User: The target is bacterial 6-carboxy-5,6,7,8-tetrahydropterin synthase.

Target sequence: MYRLKTSATFDSAHFLAGYDGKCANIHGHCWRIEAEFSGEELEPVGQERGMLMDFSVIKKAVRSLADSFDHTFIFEEGSLRPATISALTDEGFSLTPVPFRPTAENFAKCFFDKFAAQGLPVTKVRVYETQDNCAEYEVD

Starting nanobody, numbered sequentially: EVQLVESGGGVVQPGGSLRLSCVASRIPFDREILAWYRQTPGNQRDWLATILSSGEAGYADSVKGRFTVSRDNAKNTVYLQMNSLRPEDTALYYCRDVTGRYWGQGTLVTVSS

Predicted complex (target, then binder):
């Protein structure tokens, strides 16, 4: 089995609504997405011969996903009043609603699903919220 | 490109009602947060109502109880039902895709006797 891995970062703020602790406050991370793509056969002919797939394809996919969250305020749907959302938007902030508590674990699953939905052979996604702390989602 | 097209504006007497519509194209409408604003000459746009992808809505105090925002995801349309209209409701009414940060061109509402 062959594996390809690539990563990208994004800077975003979030909070954990209802959490009993400091993470209930708005705070930021330099998040890092690490994605693994796997397969058993290399391309036999053409420009991609000897490759599982072109690195440019997976680099673009991972970077594009990271860029879509970059420099936004990520919040769980239902965790902010409509008036608060509009006030933040009126100040010029970019907001990214998500249908889950924005934890590293949920991001790992979310990003995995997005790569899979693109038809990419994703087998593992790891999300770092700091250099030392990460969460991982994988399938066999 | 993204387009938001408001309609339903017109002239109405005080106490009357109007329903504004905003048809959106080329956005993931079922996931977007939509809002209504209005603007009088020489002033900034005033926030009126916001509707979340879930259908939960919030209103500015000046219109609460008189205006209702709703959405029809099958038609990519957001509505503003305006009841008990007053002369001070006279303005250019804008639809906004809050999530995508897009604006429509506006529809004029005039409330006069």
């Amino acid at each position: 089995m062959y594996r390809l891995k690539t990563s990208a970062t994004f800077d975003s703020a979030h909070f954990l609504a209802g959490y009993d602790g400091k993470c209930a406050n708005i705070h930021g991370h330099c998040w890092r997405i690490e994605a693994e793509f796997s397969g058993e056969e290399l391309e036999p002919v053409g420009q991609e011969r000897g490759m599982l797939m072109d690195f440019s394809v997976i680099k673009k996919a991972v970077r594009s996903l990271a860029d879509s969250f970059d420099h936004t305020f990520i919040f769980e749907e239902g965790s902010l009043r409509p008036a608060t959302i509009s006030a933040l938007t009126d100040e010029g902030f970019s907001l990214t609603p998500v249908p889950f508590r924005p934890t590293a674990e949920n991001f790992a699953k979310c990003f995995f699903d997005k790569f899979a939905a693109q038809g990419l052979p994703v087998t593992k996604v790891r999300v770092y919220e700091t250099q030392d702390n990460c969460a991982e989602y994988e399938v066999d | 490109e993204v387009q938001l097209v408001e309609s339903g504006g017109g002239v109405v007497q005080p106490g009357g009602s109007l329903r504004l519509s905003c048809v959106a194209s080329r956005i993931p409408f079922d996931r977007e947060i939509l809002a209504w604003y209005r603007q009088t000459p020489g002033n900034q746009r005033d926030w009126l109502a916001t509707i979340l992808s879930s259908g939960e809505a919030g209103y500015a105090d000046s219109v609460k109880g008189r205006f209702t925002v709703s959405r029809d995801n099958a038609k990519n349309t957001v509505y503003l039902q305006m009841n008990s209209l007053r002369p001070e409701d006279t303005a250019l009414y804008y639809c906004r895709d809050v999530t995508g940060r897009y604006w429509g061109q506006g529809t004029l509402v005039t409330v006069s006797s």

All structures and effects here are computed predictions, with no binding measurements behind them.

The first candidate is I33S, in CDR1, where the binder's Ile33 rests against target Ile85. Does predicted binding improve?

Advisor: No, it regresses sharply, and the binder has no reliable placement. Small, polar serine probably cannot replace the hydrophobic contact with Ile85.

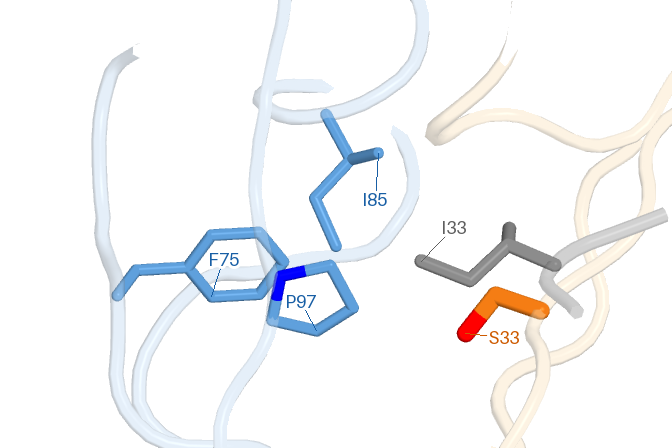
I33S beside target Phe75, Ile85 and Pro97, with the old side chain gray, the new one orange and target residues blue. Here and below, any dashes link polar atoms that lie close in one sampled model; the description keeps to bonds found in a majority of the models.

User: Next come A57P, R96Y and R101T. Binder Ala57 in CDR2 grazes target Pro82; in CDR3, Arg96 forms a salt bridge with target Asp90 and Arg101 hydrogen-bonds to target Ser94. Is this bad news?

Advisor: Yes, predicted binding suffers badly, leaving the pose uncertain. Tyrosine cannot form that salt bridge, a plausible cause, though any of the three could contribute.

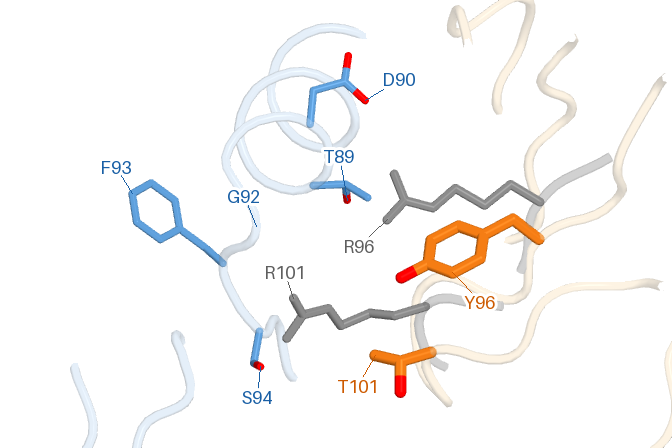
R96Y and R101T near target Thr89, Asp90 and Ser94.

User: Could S53E, E56Y and T99R cost some grip? Binder Ser53 brushes target Glu77, while Glu56 and Thr99 lean on target Pro82 and Pro97, respectively.

Advisor: Yes, the modelled grip loosens greatly, and no dependable pose emerges. Glu77 may repel the new glutamate, or the larger side chains may crowd the prolines.

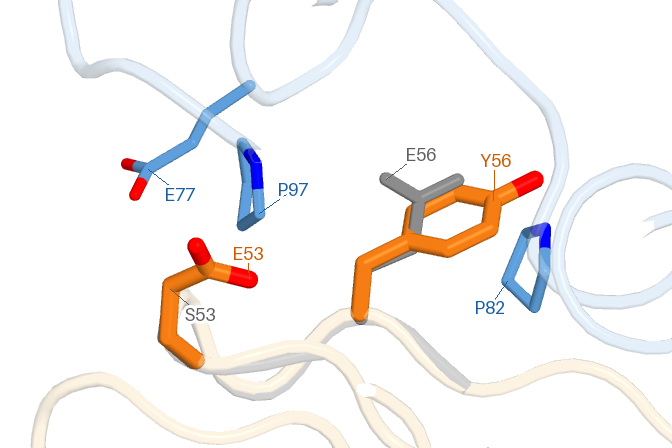
E56Y and S53E, overlaid on the earlier pose, near target Glu77 and Pro82.

User: Imagine only R101K, replacing the arginine bonded to target Ser94. How would affinity compare?

Advisor: Predicted affinity is higher, making this the best design so far. Lys101 keeps the Ser94 hydrogen bond and adds one to target Gly92's backbone. Its compact charged tip may fit that loop better.

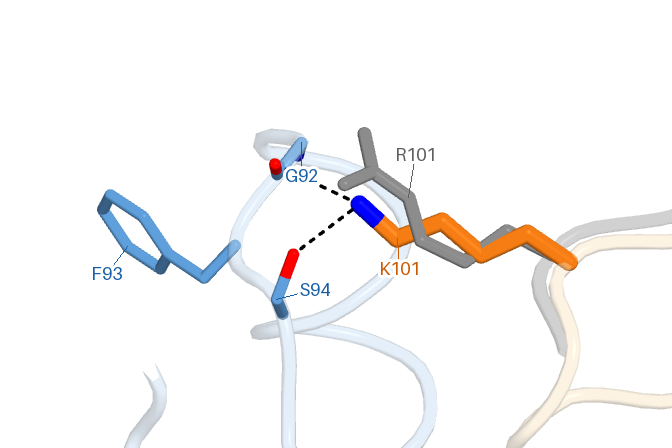
R101K beside target Gly92, Phe93 and Ser94.

User: Comment on adding A57T, where the binder's alanine only skims target Pro82.

Advisor: It disfavors predicted binding and is dropped. Thr57 still only skims Pro82, but binder Arg96 loses its salt bridge to target Asp90, and Lys101 its bond to target Gly92. The local contact doesn't explain those distant losses.

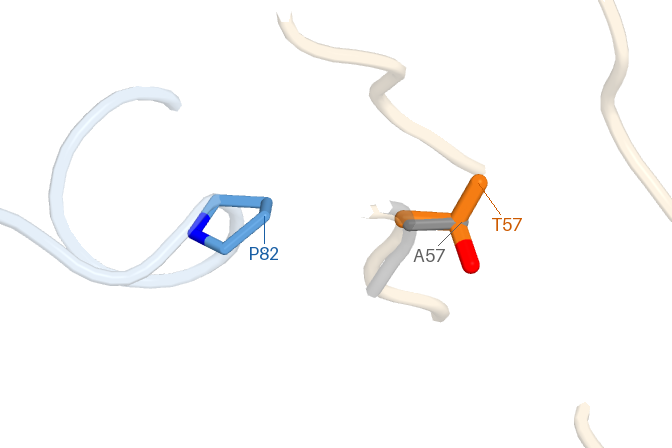
A57T beside target Pro82.

User: Do I33V, S53A and G58I improve things? Binder Ile33 contacts target Ile85, while Ser53 and Gly58 lie at the fringes of target Glu77 and Pro82.

Advisor: No, the prediction is a large regression without a trustworthy pose. Valine may fall short of Ile85, or isoleucine may not fit in glycine's place; this candidate cannot separate them.

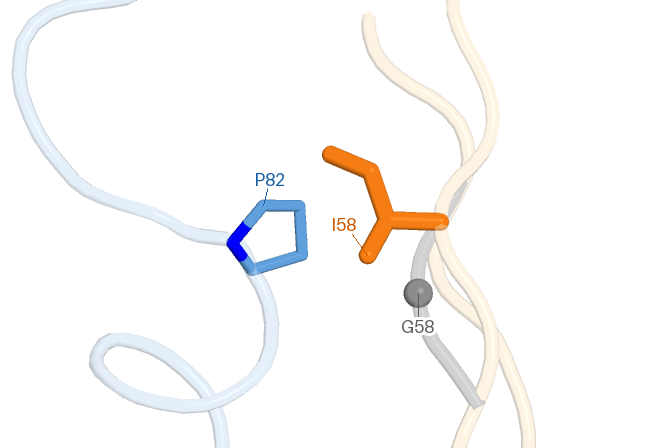
G58I beside target Pro82.

User: Are F29Y, E32Y and I33Y, all in CDR1, bad news? Binder Phe29 and Glu32 have no consistent target contact, and Ile33 touches target Ile85.

Advisor: No, good news: predicted binding rises, and all three carry forward. Tyr33 covers target Phe75, Ile85 and Pro97 and hydrogen-bonds to target Glu77. Binder Arg31 gains a salt bridge to Glu77 and contact with target Pro99, while Tyr29 and Tyr32 make no lasting contact. An aromatic ring plausibly suits this hydrophobic patch, but no single substitution can take the credit.

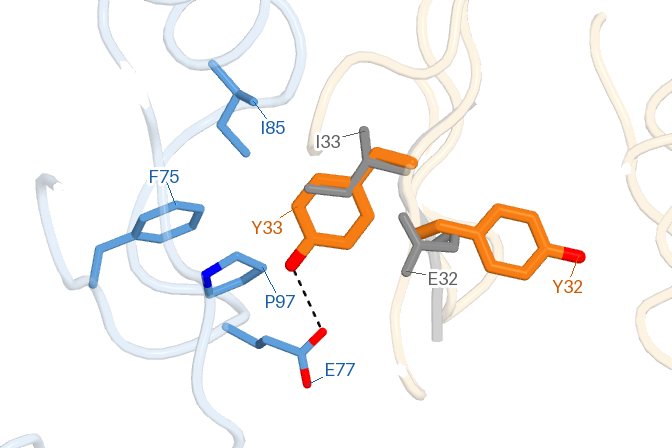
I33Y and E32Y near target Phe75, Glu77, Ile85 and Pro97.

User: Might T50Q, L52I and G58D weaken the hold? All three CDR2 residues meet target Pro82, Gly58 only faintly. Thr50 also hydrogen-bonds to target Ser86, and Leu52 touches target Ile85.

Advisor: Yes, the predicted hold is far weaker, with no settled placement. Glutamine may be too long for the Ser86 bond, although the other substitutions could also disturb the fit.

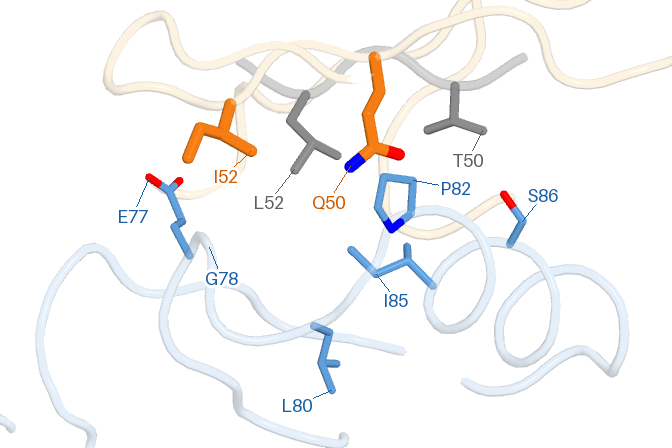
T50Q and L52I near target Pro82, Ile85 and Ser86.

User: Picture R31G, Y33R and L52K. Binder Arg31 pairs with target Glu77, Tyr33 spans target Phe75, Ile85 and Pro97, and Leu52 meets target Pro82 and Ile85. Where would affinity stand?

Advisor: Expected affinity is much lower, and the pose is unresolved. The candidate removes a salt bridge and brings two positive charges against hydrophobic surface, either of which could hurt.

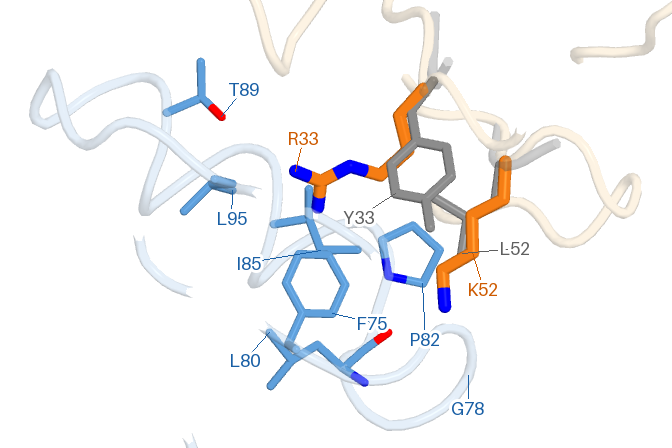
Y33R and L52K, overlaid on the earlier pose, near target Phe75, Pro82 and Ile85.

User: Do Y33I, L52D and S53R favor binding? Binder Tyr33 and Leu52 cover those same hydrophobic residues, and Ser53 now hydrogen-bonds to target Glu77, as does Tyr33.

Advisor: They strongly disfavor it in the prediction, which finds no convincing pose. Shrinking position 33 while making 52 charged may uncover too much around Ile85, but that is tentative.

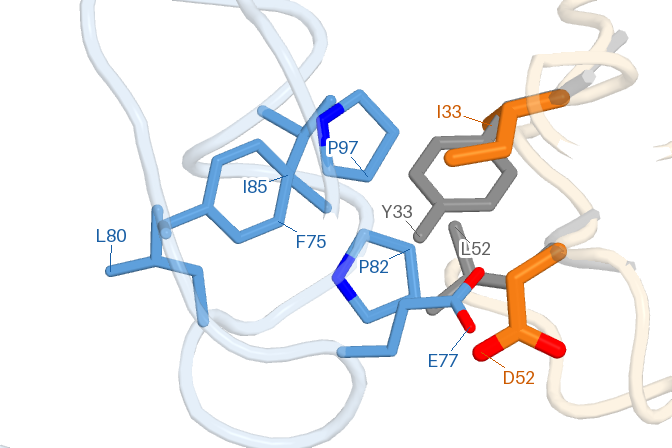
Y33I and L52D, overlaid on the earlier pose, near target Phe75, Pro82 and Ile85.

User: Is S53R alone an improvement over the serine bonded to target Glu77?

Advisor: No, predicted binding regresses steeply, and the placement becomes unreliable. Arginine complements glutamate in charge, so the trouble may lie in these surroundings, where binder Arg31 already pairs with Glu77.

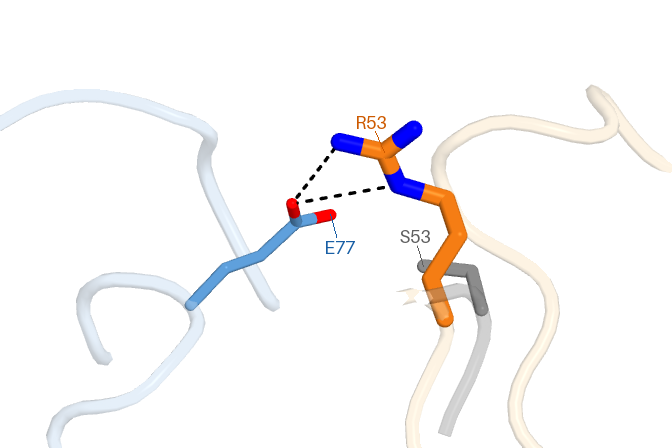
S53R beside target Glu77.

User: Is combining L52D, S53R and G100N bad news? Binder Leu52 sits on target Pro82 and Ile85, Ser53 bonds to target Glu77, and Gly100 in CDR3 has no regular contact.

Advisor: No, computed binding rises, and this becomes the best design so far. Arg53 forms a salt bridge with Glu77 as binder Arg31 leaves the interface. Asp52 retains only Pro82, and Asn100 has no stable contact. Binder Tyr32 now reaches target Glu77 and Pro97, and Lys101 bonds to target Phe93's backbone. Since S53R alone does poorly, it apparently needs one or both companions; perhaps Asp52 balances its charge.

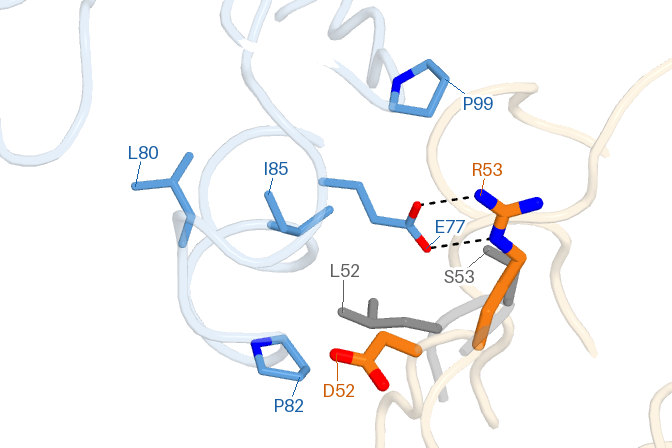
L52D and S53R near target Glu77, Pro82 and Ile85.

User: Could T50V cost grip? Binder Thr50 touches target Pro82 and hydrogen-bonds to target Ser86.

Advisor: Yes, the predicted grip loosens dramatically, leaving no credible pose. Valine has nearly threonine's shape but lacks its hydroxyl, so the Ser86 bond probably matters.

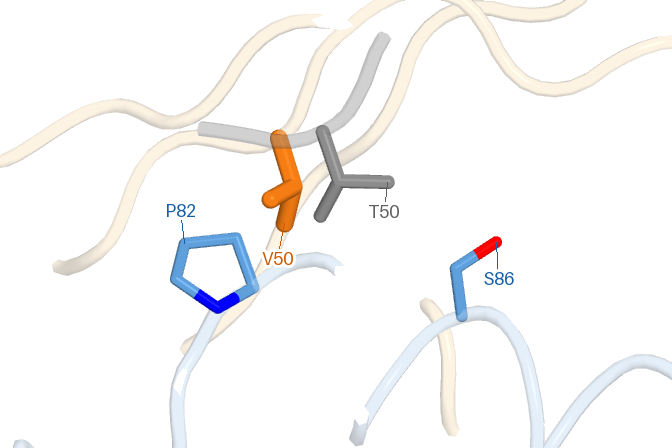
T50V beside target Pro82 and Ser86.

User: Suppose the substitutions are Y33I, E56R and V98H. Binder Tyr33 covers target Phe75, Ile85 and Pro97, Glu56 meets target Pro82, and Val98 contacts target Ile85 and Thr89. How does affinity compare?

Advisor: Modelled affinity is far lower, with the binder's position in doubt. Reversing the charge at 56 or crowding the target's helix with histidine could be responsible, but neither is isolated.

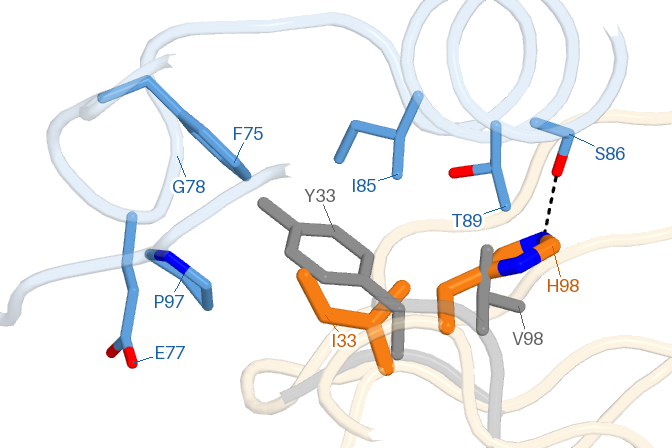
Y33I and V98H near target Phe75, Ile85, Thr89 and Pro97.

User: Comment on R31V, Y33I and A57T. Binder Arg31 now lacks a steady contact, Tyr33 covers the same patch, and Ala57 grazes target Pro82.

Advisor: Together they favor predicted binding and are kept. Ile33 nestles against target Pro82 and Ile85, while binder Tyr32 gains target Phe75 and a hydrogen bond to target Gly78's backbone. Val31 makes no consistent contact, and Thr57 remains marginal. Tyr32 seems to take over part of Tyr33's role. A57T hurts alone in an earlier design, so its effect may depend on context, or the others may outweigh it.

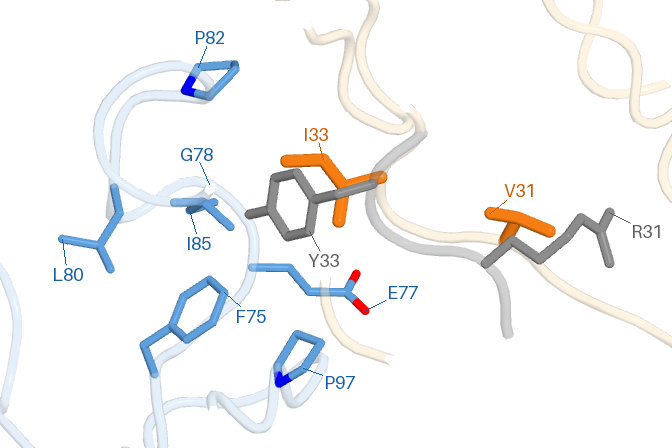
Y33I and R31V near target Phe75, Pro82, Ile85 and Pro97.

User: Which design is best overall, and what does this target want?

Advisor: That last candidate, predicted to be far better than the start, with a confidently modelled interface. It carries F29Y, R31V, E32Y, L52D, S53R, A57T, G100N and R101K.

Final sequence: EVQLVESGGGVVQPGGSLRLSCVASRIPYDVYILAWYRQTPGNQRDWLATIDRSGETGYADSVKGRFTVSRDNAKNTVYLQMNSLRPEDTALYYCRDVTNKYWGQGTLVTVSS

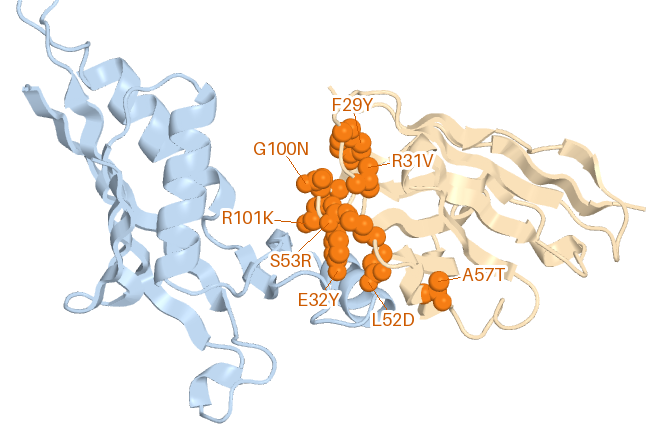
The final complex, with the target pale blue, the binder pale orange and side chains that differ from the start as orange spheres.

The predictions favor hydrophobic cover for target Phe75, Pro82, Ile85 and Pro97, supplied largely by binder Tyr32 and Ile33, with Thr99 alongside and Val98 against target Thr89. Along the target's helix, they favor a small hydroxyl-bearing residue at binder position 50 for Ser86. Framework Trp47 also bonds to Ser86, and Tyr37 and Arg96 hold Asp90, though none of those three is varied alone.

At the edges, they favor lysine at binder position 101, reaching the target's backbone around Gly92 and Phe93, and one positive partner for target Glu77, here Arg53 accompanied by Asp52 and Asn100.

They argue against serine at binder position 33, removing the hydroxyl at 50, and introducing Arg53 or Thr57 alone. Replacing Glu56, Gly58 or Val98 also merits caution, although that evidence comes only from combined substitutions.